Design review of a minibinder against a DinB-like domain-containing protein from Chitinophaga

Target sequence: MSTTLSQLQEALDNNTRLFLDILDTISPERIHQRPPQSDWSIMECAEHVMMIEEDIANTLHGPVRPIANRAPDSKLPQIQASLLEFTQRLRVVRPVRPEDNHPDIRTFSEAFRHNRNKIKAALADGNLDDECTGHEHPIFGMLTKKEWAYFLIFHTERHLQQINRLETLLS

Starting binder sequence: MSITYTEGLEKIEEIIEEARKAEKIDLAEAAEKVAEVISEIESFPKSPEDEEAAAKIYYIASYLNSFPD

The two are predicted to dock like this:
Amino acid sequence: MSTTLSQLQEALDNNTRLFLDILDTISPERIHQRPPQSDWSIMECAEHVMMIEEDIANTLHGPVRPIANRAPDSKLPQIQASLLEFTQRLRVVRPVRPEDNHPDIRTFSEAFRHNRNKIKAALADGNLDDECTGHEHPIFGMLTKKEWAYFLIFHTERHLQQINRLETLLS
Amino acid sequence: MSITYTEGLEKIEEIIEEARKAEKIDLAEAAEKVAEVISEIESFPKSPEDEEAAAKIYYIASYLNSFPD
């Protein structure tokens, strides 16, 4: 898949808008509640997304090297399938529960947009096909900037689906 | 029956390595196996080596929570 910077930036903007618009519709009474069927509240899901995206922002701003011996997007199909194609529910890996670092959706959204702007700046700098060498994905190994950006997009989509299920359970 | 953080990390790294070698990676299965290992780890690290292992385990666990809930 050949993706231009402009196409990736648009995908990120659409992803940001969708995620934050959904969060903005959720009542303050529900955002911290955990239904009996879930280890996480809606805010904990959002905080998890933020924590992962902050790590990705740091990785994208870190050292890179030219891709060799594979296409720069060769890991995308597996990444997408792993995040968006479910076969069964898994438990959250305990004892890791996200902290509630933001008091409300508005404060969270401001921080989320700020981090998304840092991510976009890192993607605009240099070559999307370069591998990020500062950190490797613990499951998928070394990823290109393009692959990290799409992991981030699919990851947000996955957790938005989780948030929507939680809101249904809480109603 | 607790294990140390260093012992837990070794088991987790083996699980991830096996998952990466498969023709098609079953990440749900890998996540389940890692969660089980984490449940066996003692409450607190007892040495600088255990503290370093705990940080790596936390990093891996954070990304595993990116998959099915």
């Amino acid at each position: 898949m050949s993706t231009t910077l402009s196409q990736l930036q648009e995908a990120l903007d659409n992803n940001t808008r969708l995620f934050l618009d959904i969060l903005d519709t959720i009542s303050p009474e529900r955002i911290h509640q955990r239904p009996p069927q879930s280890d996480w509240s809606i805010m904990e899901c959002a905080e998890h997304v933020m924590m992962i995206e902050e790590d990705i922002a740091n990785t994208l701003h870190g050292p890179v090297r030219p891709i060799a011996n594979r296409a720069p997007d060769s890991k995308l199909p597996q990444i997408q399938a792993s995040l968006l194609e479910f076969t069964q529910r898994l438990r959250v890996v305990r004892p890791v529960r996200p902290e509630d670092n933001h008091p409300d959706i508005r404060t969270f959204s401001e921080a989320f947009r700020h981090n998304r702007n840092k991510i976009k700046a890192a993607l605009a700098d240099g070559n999307l096909d370069d591998e990020c060498t500062g950190h490797e994905h613990p499951i998928f190994g070394m990823l290109t900037k393009k692959e990290w950006a799409y992991f981030l997009i699919f990851h947000t989509e996955r957790h938005l689906q989780q948030i929507n299920r939680l809101e249904t359970l809480l109603s | 029956m607790s294990i140390t953080y260093t012992e837990g990390l070794e088991k987790i790294e083996e699980i991830i390595e096996e998952a990466r070698k498969a023709e098609k990676i079953d990440l749900a299965e890998a996540a389940e196996k890692v969660a089980e290992v984490i449940s066996e780890i003692e409450s607190f690290p007892k040495s600088p080596e255990d503290e370093e292992a705990a940080a790596k385990i936390y990093y891996i666990a954070s990304y595993l929570n990116s998959f099915p809930d």

All structures and effects on binding are computed estimates, untested by experiment.

Step 1 applies Ala31Ser+Tyr59His to the starting design, and one would expect the variant to bind more tightly. In binder helix 3, His59 gives up tyrosine's hydrogen bond to the backbone of target Glu136 and bonds to target Asp55 and His135, still resting against Pro138. Ser31, in helix 2, has no stable contact, so histidine is the likelier contributor, though neither mutation is tested alone. This becomes the template, the best design so far and the base for further mutations.

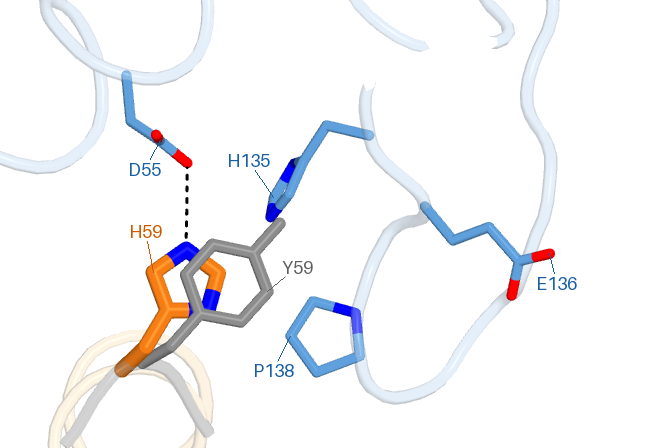
Tyr59His, with the old side chain gray, the new one orange, and target Asp55, His135, Glu136 and Pro138 blue. Only one of the repeated predictions is pictured each time, with dashes for its possible hydrogen bonds; some don't hold up in repeat predictions, and the text doesn't count them.

Step 2 makes Ile38Met+Ala61Leu+Tyr63Phe+Asn65Ile, and predicted affinity sinks below the template's. Phe63 stays among target Ile52, Trp148 and Phe151 but lacks the hydroxyl that bonded to target Asp55. Ile65 loses asparagine's packing against target Trp40, and the binder shifts, breaking the bond from its His59 to Asp55. These losses may outweigh Met38's new contact with target Val93. The template stands.

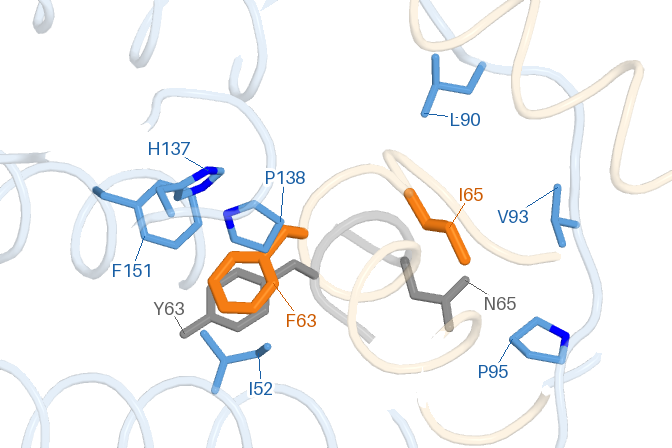
Tyr63Phe+Asn65Ile near target Ile52, Leu90, Val93 and Phe151.

Step 3 tries Ser31Gln, and modeled binding resembles the template's. The longer side chain only grazes target Ser82. As the binder moves, its Tyr5 gains target Pro95 while its Ile25 leaves target Gln78 and Phe140, apparently an even trade. Ser31 stays.

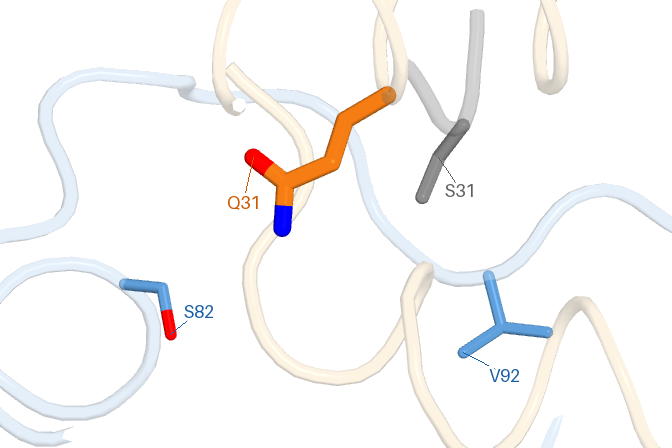
Ser31Gln with target Ser82 and Val92.

Step 4 introduces Glu32Lys, which one would expect to bind about as tightly as the template. Neither side chain at this helix 2 position steadily engages the target, which may explain why reversing the charge matters little. It is not kept.

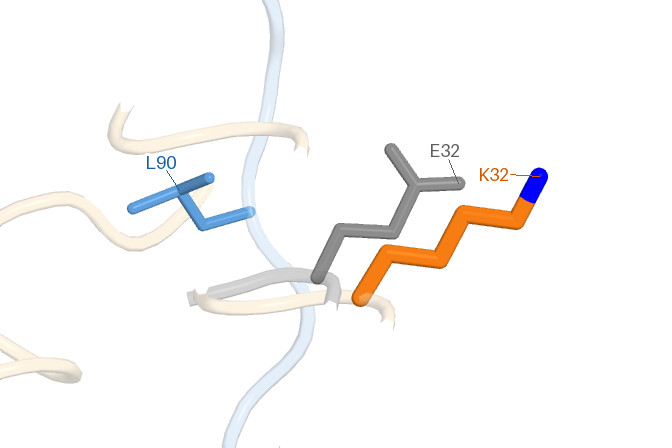
Glu32Lys with target Leu90.

Step 5 is Leu64Tyr+Ser66Trp, and predicted affinity stays level. Late in helix 3, Tyr64 adds target Phe86 to its Ile139 contact, while Trp66 exchanges serine's hydrogen bond to target His155 for packing and a backbone bond with target Leu90. The binder repositions and loses contacts with target Asp55, perhaps canceling the gains. Neither mutation is retained.

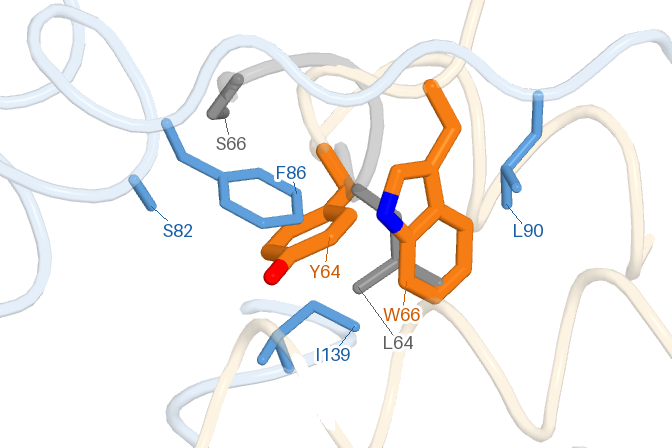
Leu64Tyr+Ser66Trp near target Phe86, Leu90 and Ile139, with the old binder overlaid on the new pose.

Step 6 tests Tyr58Val+Leu64Ile, and computed binding is much like the template's. Val58 meets target Pro95 and Val96, and Ile64 keeps target Ile139. Branched aliphatic side chains seem sufficient for these nonpolar patches. The template is unchanged.

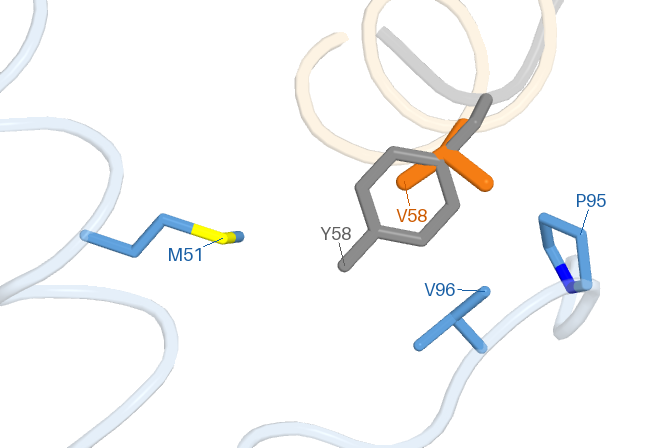
Tyr58Val with target Met51, Pro95 and Val96.

Step 7 makes Ile60Arg+Tyr63Trp, and one would expect weaker binding. Arg60, in helix 3, loses isoleucine's light touch on target Pro138. Trp63 occupies tyrosine's largely hydrophobic pocket, reaching target Ile56 but losing the bond to Asp55. The larger ring or the new charge could be responsible, and both are dropped.

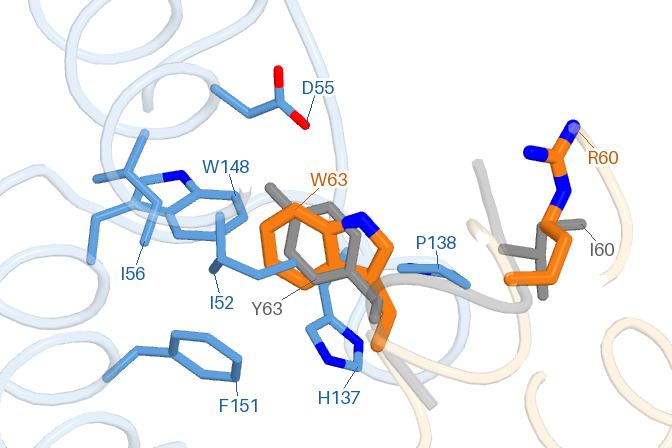
Ile60Arg+Tyr63Trp near target Asp55, Ile56, Pro138 and Trp148.

Step 8 brings Ala28Ile+Ser66Tyr, and predicted affinity holds level with the template's. Ile28, in helix 2, meets target Ala81 and Ser82, and Tyr66 lies against target Trp40, Leu90 and Val92. The binder shifts and its loop residue Ile25 loses its packing, so the added bulk seems only to relocate contacts. Neither is kept.

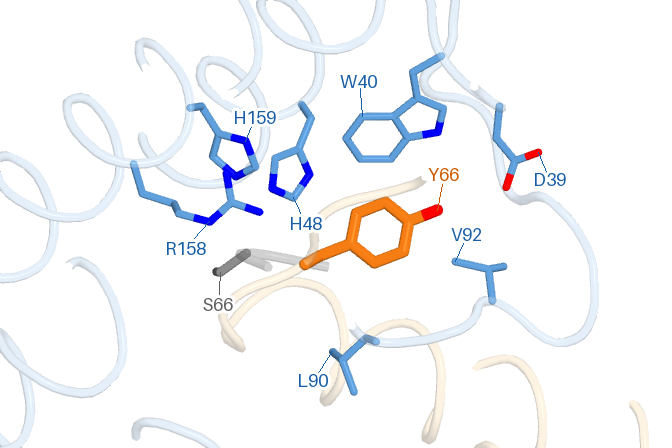
Ser66Tyr near target Trp40, Leu90, Val92 and Arg158.

Step 9 tries Ser66Asp, and modeled binding trails the template's. Aspartate keeps the hydrogen bond to target His155, but the binder moves, its His59 and Tyr63 losing contacts with target Asp55 and its Phe67 leaving target Ser82. Since large neutral residues were tolerated here, charge is a likelier problem than size. Ser66 stays.

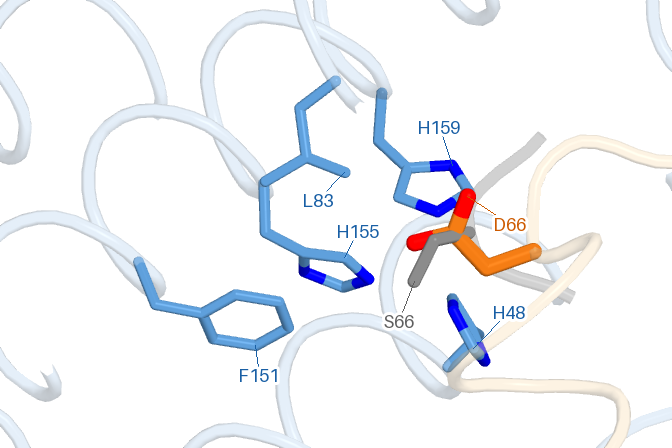
Ser66Asp near target His48, His155 and His159.

Step 10 is Pro68Ala, which one would expect to bind far more tightly than the template. In the binder's terminal loop, proline only brushes target Leu90, His159 and Gln162. Alanine settles against target Val92, and the backbones of binder Ala68 and Ser66 gain hydrogen bonds to target Arg158. Removing proline's ring plausibly frees the tail to adopt this shape. The variant becomes the template.

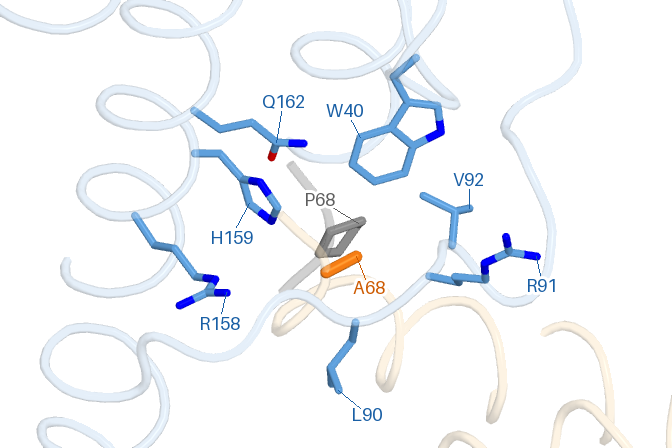
Pro68Ala near target Leu90, Val92, Arg158 and Gln162.

Step 11 makes Ile38Phe+Phe67Leu, and predicted affinity falls below the template's. At the end of helix 3, Phe67 spans target Ser82, Leu83, Phe86, His137 and Phe140, whereas leucine packs only against Phe86 and Leu90. Underfilling this aromatic pocket may cost more than Phe38, in helix 2, gains along target Val93 to Pro95. Both are discarded.

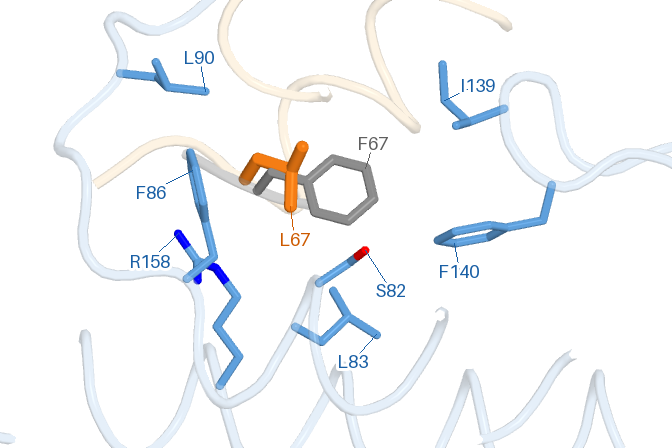
Phe67Leu near target Leu83, Phe86, Leu90 and Phe140.

Step 12 tests Ala35Asp+Asp69Glu, and computed binding resembles the template's. Asp35, in helix 2, forms a salt bridge with target Arg94, and terminal Glu69 pairs with target Arg158 as well as Arg165. Such ion pairs may barely repay the cost of shedding water. The template stands.

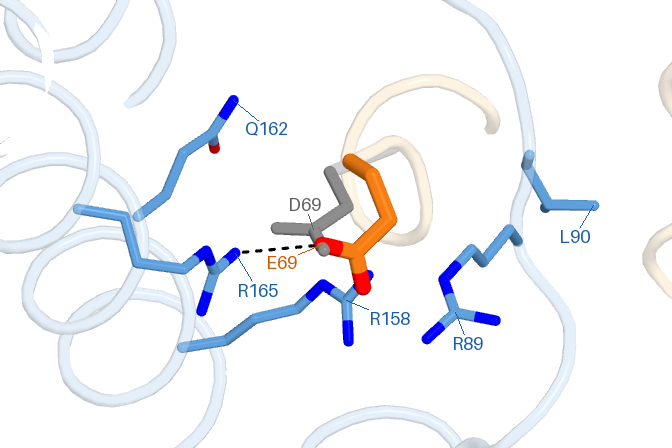
Asp69Glu near target Arg89, Arg158 and Arg165.

Step 13 introduces Ser62His, and one would expect about the same binding as the template. Midway along helix 3, histidine presses against target His48, Met51 and Ile52, which serine scarcely reaches. Filling this space alone appears insufficient, and the mutation is not kept.

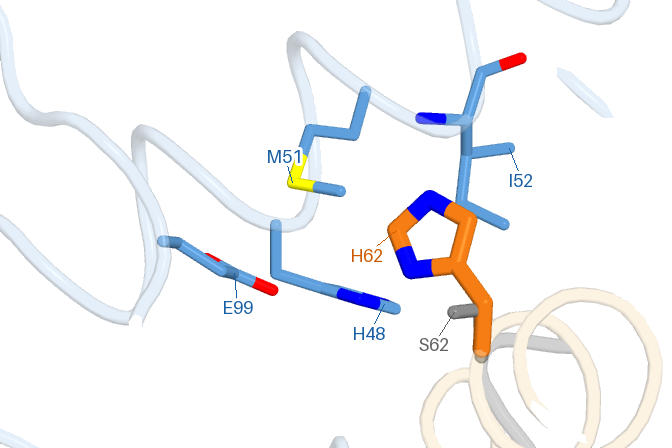
Ser62His near target His48, Met51 and Ile52.

Step 14 is Ser62Glu+Phe67Trp, and predicted affinity rises above the template's. Glu62 covers the same patch as histidine did and also hydrogen-bonds to target His48. Trp67 holds the aromatic pocket, extends to target Ile139 and donates a hydrogen bond to the backbone of target Ser82, which phenylalanine's ring cannot do. Either or both may drive the gain, and both enter the template.

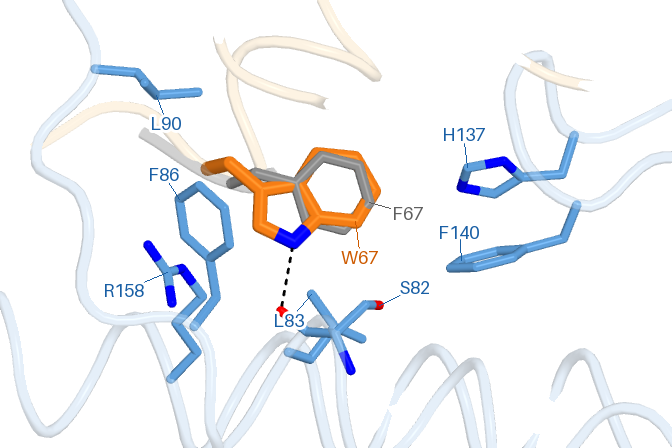
Phe67Trp near target Ser82, Leu83, Phe86 and Phe140.

Step 15 makes Ile60Asp+Asp69Leu, and modeled binding trails the template's by a wide margin. Leu69 forfeits salt bridges with target Arg89 and Arg165 and the backbone bond with target Leu90. Asp60 puts a charge against nonpolar target Pro138. Both look chemically mismatched, though their effects cannot be separated, and both are dropped.

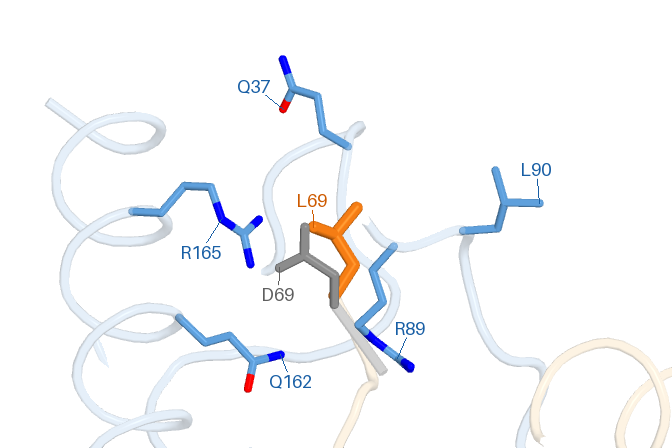
Asp69Leu near target Arg89, Leu90, Gln162 and Arg165.

Step 16 tries Leu27Pro+Asp69Asn, which one would expect to bind about as tightly as the template. Asn69 loses the salt bridges but keeps target Arg89 packing and the Leu90 backbone bond, adding hydrogen bonds to target Gln88 and Arg158. Polarity may therefore suffice here. In helix 2, Pro27 releases target Phe86 and Ile139, while binder Ala28 picks up Phe86 and Leu90. The template is unchanged.

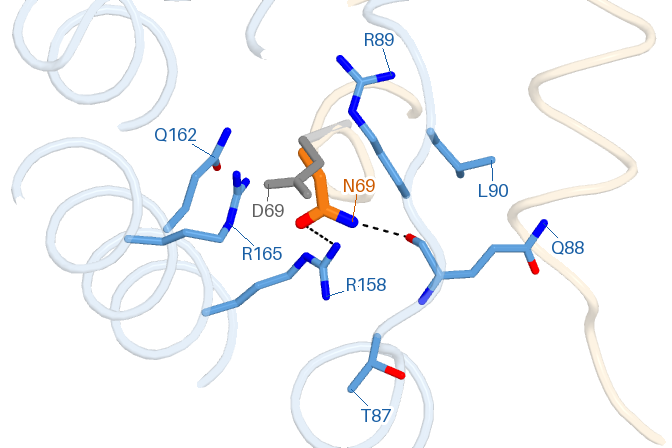
Asp69Asn near target Gln88, Arg89, Leu90 and Arg158.

Step 17 combines Leu27Ile+Ser39Glu+His59Phe+Tyr63Met, and predicted affinity climbs above the template's. Phe59 lies against target Asp55 and His135, where histidine by now only skims Asp55. Flexible Met63 keeps tyrosine's hydrophobic partners without the Asp55 hydrogen bond, suggesting that bond is dispensable. Ile27 preserves leucine's contacts, and Glu39, in helix 2, makes no lasting ones. No single mutation can be credited, and all four join the template.

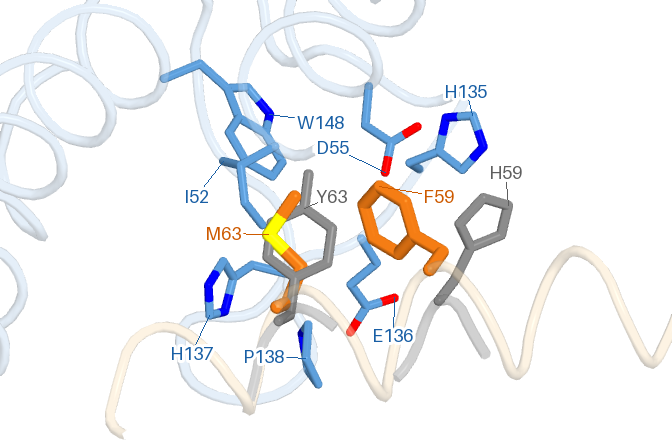
His59Phe+Tyr63Met near target Ile52, Asp55, His135 and Trp148.

Step 18 makes Ala35Leu+Ile57Val+Tyr58Phe+Asn65Asp, and computed binding resembles the template's. Leu35 reaches target Arg91 and Val93, Phe58 moves to target Pro95, and Asp65 adds a bond to the backbone of target Arg94. Val57 stays off the interface. Binder Glu62 loses target His48 and approaches like-charged target Asp55, possibly offsetting the gains. None is retained.

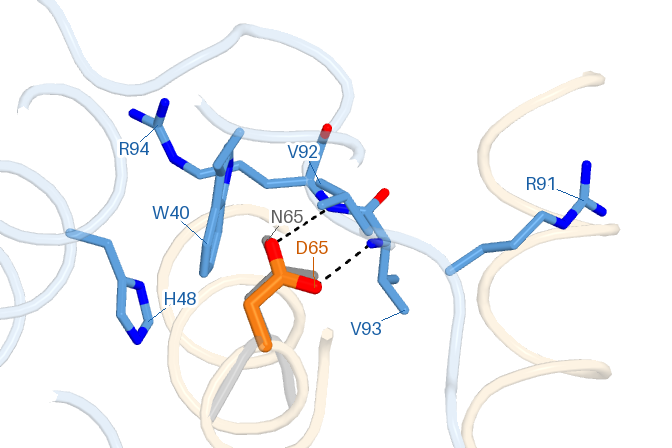
Asn65Asp near target Trp40, Val92, Val93 and Arg94.

The best design overall comes from step 17 and is predicted to bind far more tightly than the start: MSITYTEGLEKIEEIIEEARKAEKIDIAEASEKVAEVIEEIESFPKSPEDEEAAAKIYFIAEMLNSWAD

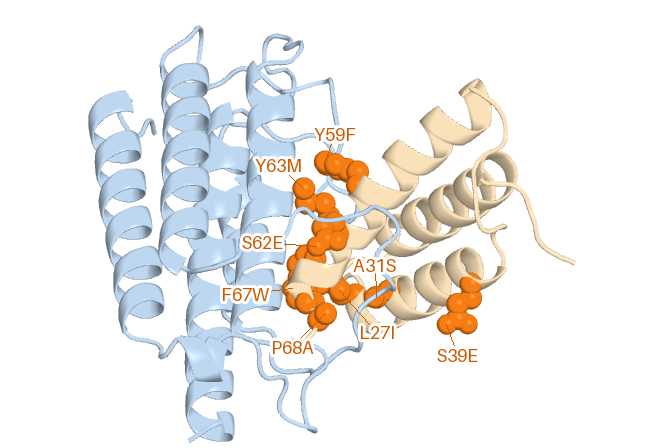
The final complex, with the target pale blue, the binder pale orange and side chains that differ from the start as orange spheres.

The predictions favor an interface carried by binder helix 3 and its tail. Position 67 suits a large aromatic, with tryptophan reaching target Leu83, Phe86 and Phe140. Position 63 suits methionine or tyrosine against target Ile52, Trp148 and Phe151, position 59 a ring beside target His135, and position 62 a glutamate bonded to target His48. Alanine in place of proline at 68 gives the clearest isolated gain, and position 69 suits an acidic or polar residue among the target's arginines. Hydrophobic binder residues 25, 27 and 64 cover target Ile139, while binder Arg20 pairs with target Glu136.

The predictions argue against aspartate at binder position 66 and, less certainly because the mutations came in pairs, against charge at 60, tryptophan at 63 and leucine at 67 or 69. Extra bulk or salt bridges at the edges of the interface generally add contacts without improving predicted binding.